Tuning a minibinder against ketosteroid isomerase

The surface this binder covers on ketosteroid isomerase, an enzyme from Alphaproteobacteria, is made of short helical stretches and the loops beside them. It includes a patch of methionine, tryptophan and valine, a glycine-rich turn, and a scattering of charged side chains. The structures and binding effects described here all come from computer modelling, and none is measured.

The target sequence is: MSPAENKRLIQQAFTGIAQGDGRQFVELLHDDFTMTITGEYSWSQTFCGKASVMKDLWVYVAELCPGPRKTIPSLILADEDWVIVEGRGEMTTRAGDPYNNHYLLMYRFADGKIVEMKEYQDSAMCERICGPYPLDRTTRETDHYS

The 64-residue starting binder is: MSEELYKELVRKLEKEFPRPGAKPLIRFYVEEFGAPKNSKEEAKEVYDLVKKEMEKAKKAAEAQ

Folding the sequences together gives this model.
Amino acid sequence: MSPAENKRLIQQAFTGIAQGDGRQFVELLHDDFTMTITGEYSWSQTFCGKASVMKDLWVYVAELCPGPRKTIPSLILADEDWVIVEGRGEMTTRAGDPYNNHYLLMYRFADGKIVEMKEYQDSAMCERICGPYPLDRTTRETDHYS
Amino acid sequence: MSEELYKELVRKLEKEFPRPGAKPLIRFYVEEFGAPKNSKEEAKEVYDLVKKEMEKAKKAAEAQ
């Protein structure tokens, strides 16, 4: 698909995300997509597969920041297979504190699906507000889903 | 989604996917797909979407 078509898909998904509705975004994710949190801090790793990203990352973020989890885009660019979103998070921690990180999100498309995602953010804010990513989360056998 | 419909939806999905680790994932998807709705038709739509994602997660786990 063209860069313009990929951009429209992301714009639709982020309209939903900005209102707390993630359906369109989740449907764009290829079952085998990878997500990399960039950098060299405790959250930095590559999660392989939609199931792992959900179980090991986004469910955990929802536990830390219950309620609506929004990302408000300020700039969306597309070139070749990539769409790039600059935006701000709008979340609230369980303790009631704001967590409004600064994101640059990269999405690589193949055949109308996201096959790769990269997340750049303020790592100092993430570690300070969310704490470190727990060492044992991705290796616990009790987290396998049926 | 009314609290009654939410509880019914989650219980049905938990019976179909009984592993302890499935519960947080079911709740995440129901919340992600079930923005406030008050109809059985909307609840059915959310159920179908969440079940589809849970079946994918189960298949991925079985392939390990």

The binder lays its second helix across the target, with its third helix alongside and a loop joining the two. Each mutant is built from the current lead, initially this starting design, and compared with it.

Glu53Lys reverses a charge on the binder's third helix, where the glutamate forms a salt bridge with target Lys50. Engineered into the current lead, it is predicted to loosen binding sharply, and it is dropped. No reliable bound arrangement emerges, probably because an attractive pair has become two positive charges side by side.

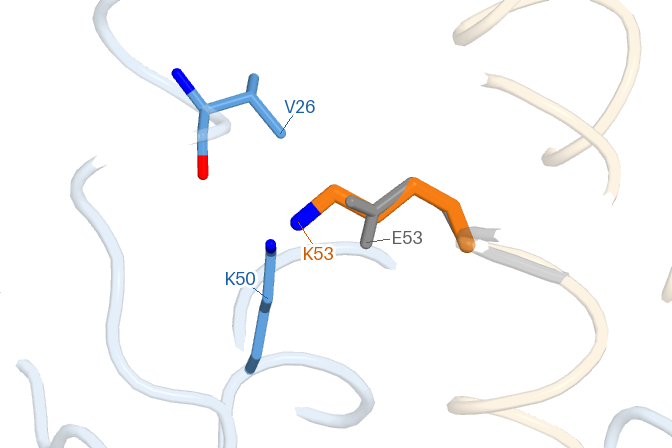
Glu53Lys laid onto the earlier design's pose near target Val26 and Lys50, with the old side chain gray, the new one orange and target residues blue. Each close-up shows one of several predicted models, with close polar atoms joined by dashes; some don't hold up in repeat predictions, and the text doesn't count them.

Arg19Phe changes a binder loop residue that only grazes target Ser146. Set against the lead, the mutant shows superior predicted binding and becomes the new lead. The phenylalanine makes no lasting contact with the target, so the contacts leave the gain unexplained.

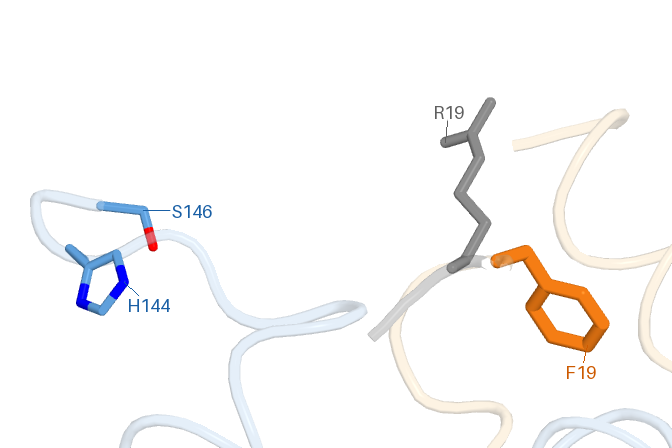
Arg19Phe with target His144 and Ser146.

Next comes Pro36Asn, in the loop after the second helix, where the proline brushes target Asp21. This binder is computed to bind about as strongly as the lead, which stays unchanged. The asparagine hydrogen-bonds to the backbone of target Gln19, while binder Lys37 trades its closeness to target Arg23 for a salt bridge with Asp21. These look helpful but bring no clear gain.

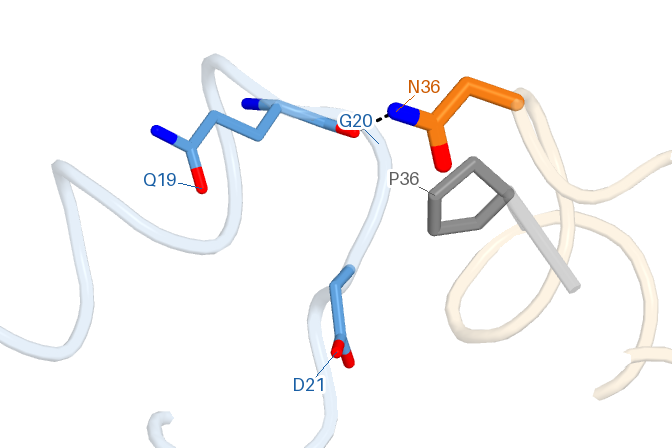
Pro36Asn with target Gln19, Gly20 and Asp21.

Leu49Lys/Ala63Glu alters two third-helix residues: the leucine rests against target Arg23, and the alanine has no regular partner. Together they loosen predicted binding greatly and are discarded. The model cannot place the binder with confidence. A lysine beside Arg23 is a plausible cause, though neither substitution is tested alone.

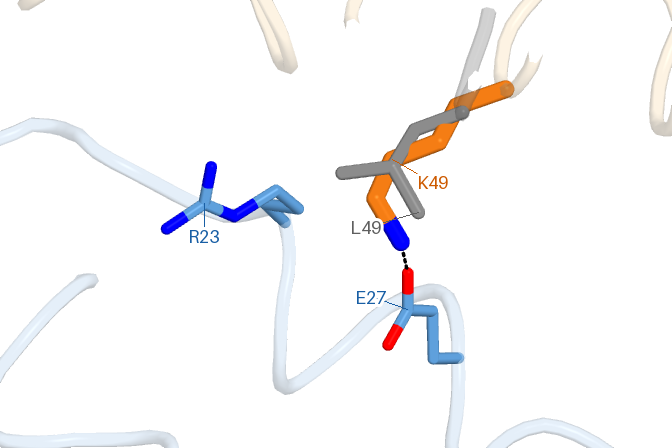
Leu49Lys with target Arg23 and Glu27.

Phe33Asp replaces a second-helix residue that lies over target Gly22, Arg23 and Val26 and has a backbone hydrogen bond with Arg23. Its modelled binding is far inferior to the lead's, with no dependable pose. Aspartate might seem a natural partner for arginine, but this site appears to need a broad nonpolar face, which a small charged group cannot supply.

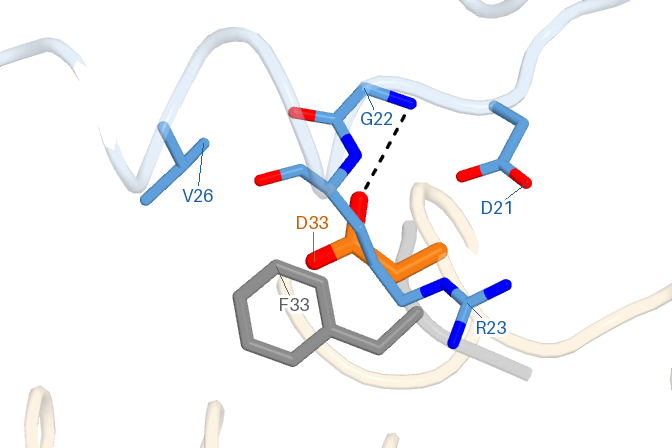
Phe33Asp with target Asp21, Gly22, Arg23 and Val26.

In Glu32Lys/Leu49Val, the glutamate has a salt bridge with target Arg69 and a backbone-to-backbone hydrogen bond with Gly22, while the leucine leans on Arg23. The mutant is expected to bind much more weakly than the lead and is set aside. Its position on the target is uncertain. Lysine could repel Arg69, and the shorter valine could fall short of Arg23.

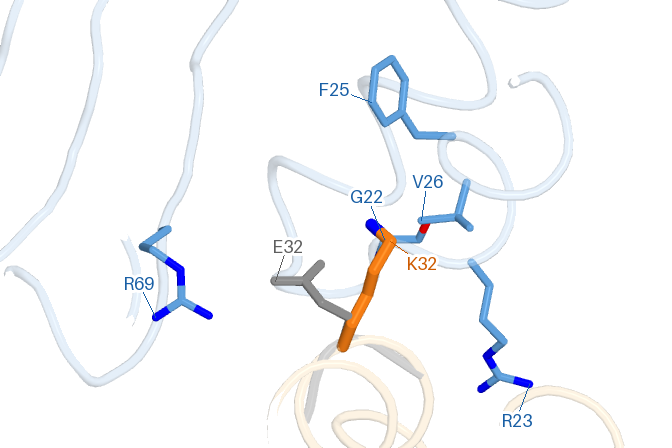
Glu32Lys laid onto the earlier design's pose near target Gly22, Arg23, Val26 and Arg69.

Pro24Leu sits near the start of the second helix, where the proline touches target Val59. Introduced into the lead, it loosens predicted binding severely and is not kept. Yet leucine retains Val59, reaches target Glu63 and adds a backbone hydrogen bond with Tyr145. The contacts do not account for the loss, though proline's rigid ring may help shape this end of the helix.

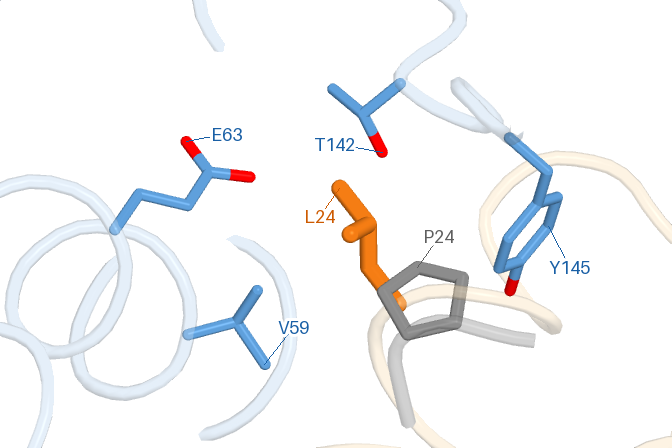
Pro24Leu with target Val59, Glu63, Thr142 and Tyr145.

Tyr29Arg/Glu53Val changes a tyrosine lying against target Met54, along with the glutamate that touches Val26 and pairs with Lys50. Beside the lead, its computed binding is far inferior, and no convincing complex forms. The pair removes a salt bridge and puts a charge by a nonpolar patch, and either could be responsible.

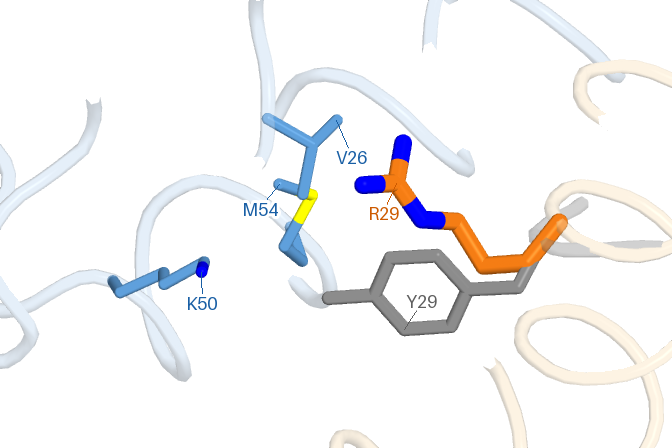
Tyr29Arg laid onto the earlier design's pose near target Val26, Lys50 and Met54.

Pro18Lys/Glu32Met combines a loop proline that has no stable target contact with the glutamate bonded to target Gly22 and Arg69. This binder is predicted to bind more strongly and takes over as lead. Lys18 has no steady partner either. Met32 gives up the salt bridge, keeps the backbone bond, and settles against Gly22 and Val26. A flexible nonpolar side chain may suit that spot better than a charged one, although the gain belongs to the pair.

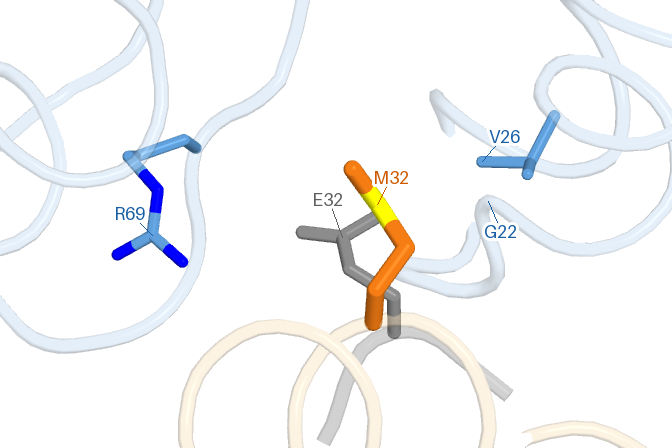
Glu32Met with target Gly22, Val26 and Arg69.

Tyr29His/Phe33Arg swaps two aromatic residues, the first resting on target Met54 and the second on Gly22, Arg23 and Val26. Built into the lead, it loosens modelled binding drastically and goes no further. The binder has no well-defined placement. Both replacements are more polar, and the arginine would sit near target Arg23, so lost packing and repulsion may both contribute.

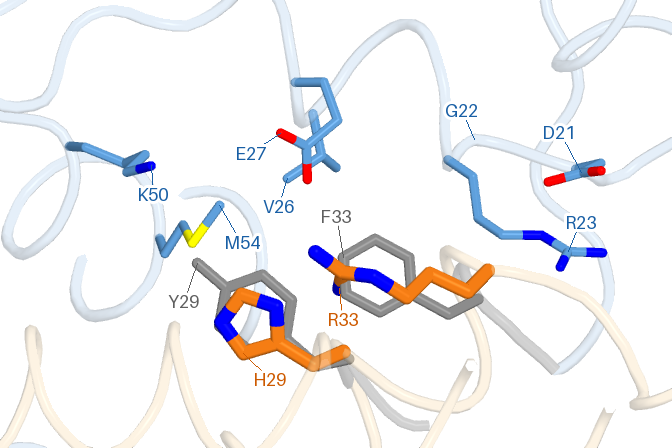
Tyr29His/Phe33Arg with target Gly22, Arg23, Val26 and Met54.

Ala61Glu changes a residue near the end of the third helix with no consistent target contact. Its predicted binding is essentially indistinguishable from the lead's, so the alanine stays. The glutamate does form a salt bridge with target Lys55, but an exposed pair at the rim probably gains little over contact with water.

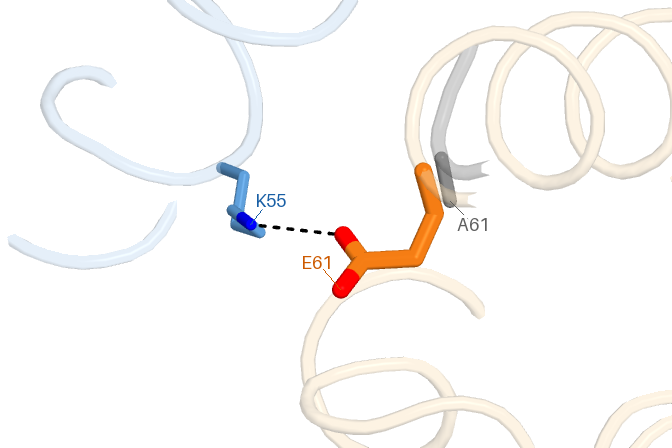
Ala61Glu with target Lys55.

Glu31Asp shortens a second-helix side chain that, in the current lead, pairs with target Arg69. The mutant is computed to bind about as well as the lead and is not adopted. The aspartate loses the bridge and just skims target Gly20, while binder Pro24 picks up contact with Val59. This bridge seems dispensable.

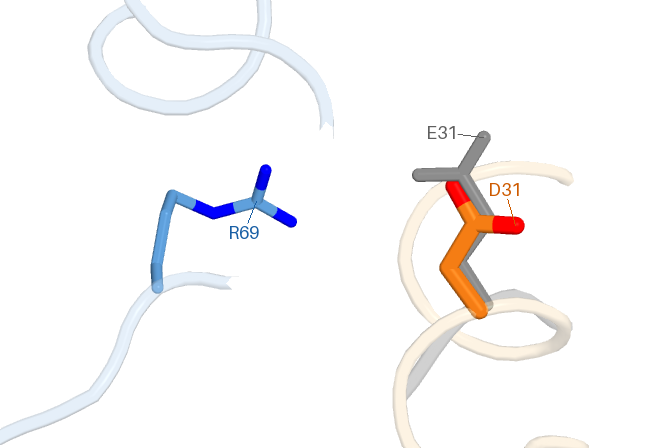
Binder Glu31Asp with target Arg69.

Lys37Glu/Glu53Lys reverses two charges. Binder Lys37 lies near the like-charged target Arg23, and Glu53 touches Val26 and pairs with Lys50. The combination loosens predicted binding sharply and is rejected, again without a trustworthy pose. Glu53Lys does this alone too, so any relief of repulsion at position 37 is evidently not enough to compensate.

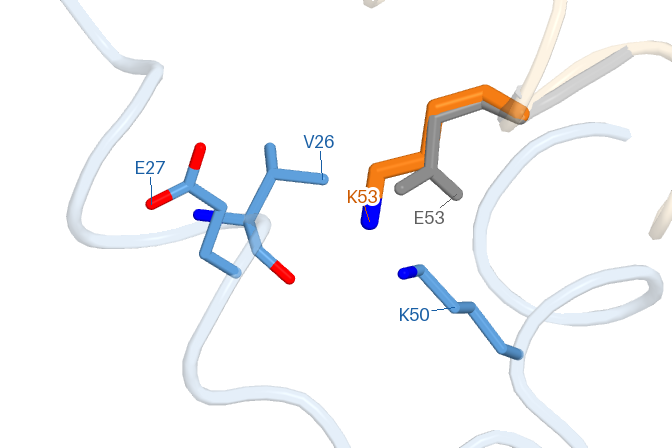
Glu53Lys laid onto the earlier design's pose near target Val26, Glu27 and Lys50.

Pro36Asn returns, now in a lead carrying Lys18 and Met32, where the proline has no persistent target contact. This time its modelled binding is superior, and it becomes the lead. Asn36 again hydrogen-bonds to the backbone of target Gln19, but also nestles against Gln19 and Gly20. The backbones of binder Asn36 and Ala35 both bond to that of Gly20, and Lys37 no longer crowds Arg23. Binder Pro24 and Tyr29 gain contact with Val59 and Val26, respectively. Asparagine has the backbone NH that proline lacks, which may help the loop pair with the target's turn. The earlier tie suggests that the benefit depends on the surrounding sequence.

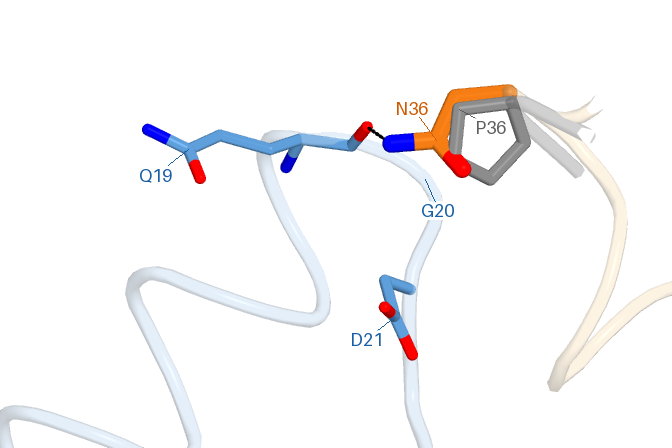
Pro36Asn with target Gln19, Gly20 and Asp21.

Pro24Ala/Leu25Phe changes neighbours that touch target Val59 and Met54, respectively. This binder is expected to bind far more weakly, and the lead stands. Ala24 hardly reaches Val59, while Phe25 spreads over Met54, Lys55 and Val59. Further along, binder Asn36 loses its packing on Gln19 and Gly20 and its backbone bond to Gly20. The added bulk or the missing proline may shift the helix enough to unseat that loop.

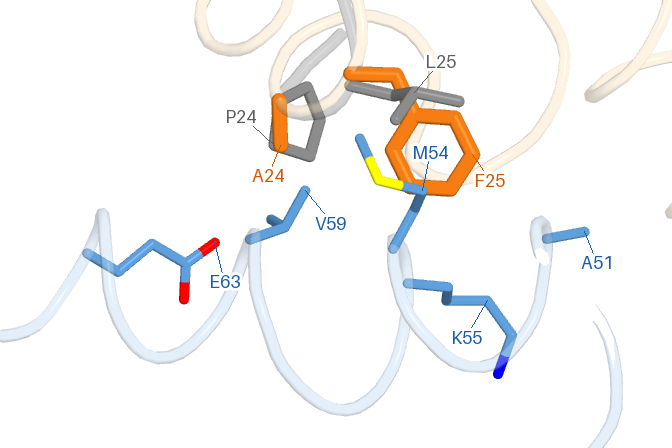
Pro24Ala/Leu25Phe with target Met54, Lys55, Val59 and Glu63.

Glu53Gln removes the charge but keeps the shape of the residue that meets target Val26 and Lys50. Placed in the lead, it loosens predicted binding and is not retained, though the loss is smaller than with lysine. Glutamine still touches Val26 and hydrogen-bonds to Lys50, while binder Asn36 loses its backbone bond to Gly20. The order of negative, then neutral, then positive suggests that the charge itself matters.

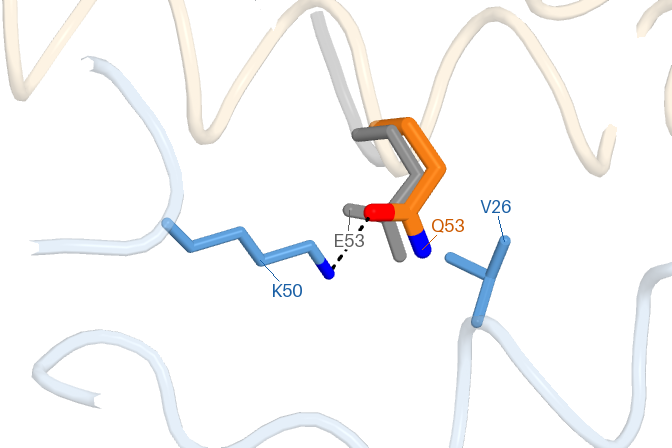
Glu53Gln with target Val26 and Lys50.

Phe28Leu/Phe33Lys replaces two rings, one spanning target Met54, Trp58, Val59 and Ala62, the other covering Gly22, Arg23 and Val26. Against the lead, its computed binding is far inferior, and it is left behind. The binder adopts a different pose, in which Leu28 reaches only Trp58 and Val59 and Lys33 has no firm contact. Lost nonpolar coverage is the likely reason, though the two effects cannot be separated.

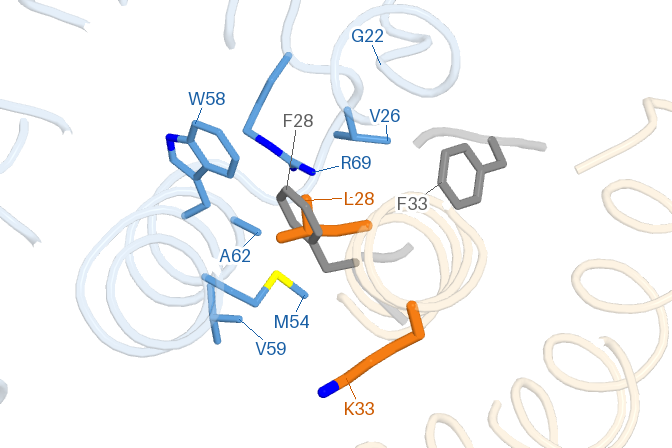
Phe28Leu/Phe33Lys with target Gly22, Val26, Met54, Trp58, Val59 and Ala62.

The best design overall carries Pro18Lys/Arg19Phe/Glu32Met/Pro36Asn. It is predicted to bind far better than the starting binder, with a confidently modelled interface.

Its sequence is: MSEELYKELVRKLEKEFKFPGAKPLIRFYVEMFGANKNSKEEAKEVYDLVKKEMEKAKKAAEAQ

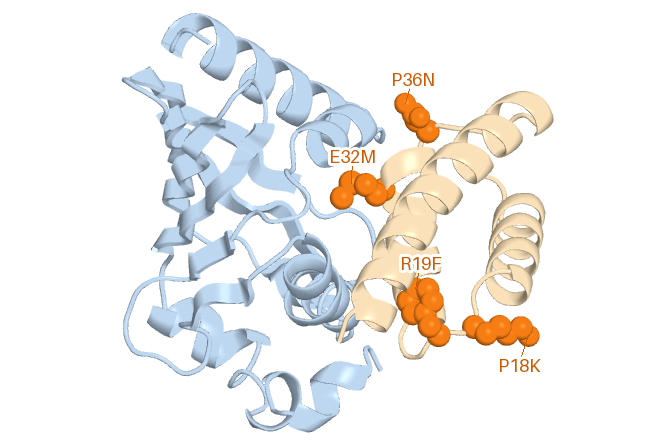
The final complex, with the target pale blue, the binder pale orange and the side chains that differ from the start as orange spheres.

For this target, the predictions favor a nonpolar face on the binder's second helix. Phe33 covers target Gly22, Arg23 and Val26, while Pro24, Leu25, Phe28 and Tyr29 share the patch around Met54, Trp58 and Val59. Of these, only Phe33 and Pro24 are changed singly, so the case for the others is less direct. On the third helix, the model prefers a negative side chain at position 53 facing target Lys50, and both mutants that replace Leu49 beside Arg23 fare poorly.

The predictions also favor Asn36 bonding to the backbone of target Gln19 and Gly20, in a background with Met32 and Lys18. Phe19 helps for reasons the contacts do not reveal. They disfavor a charge at binder position 33, a positive charge at 53 and the loss of Pro24, and they give little reward for salt bridges from positions 31 and 61.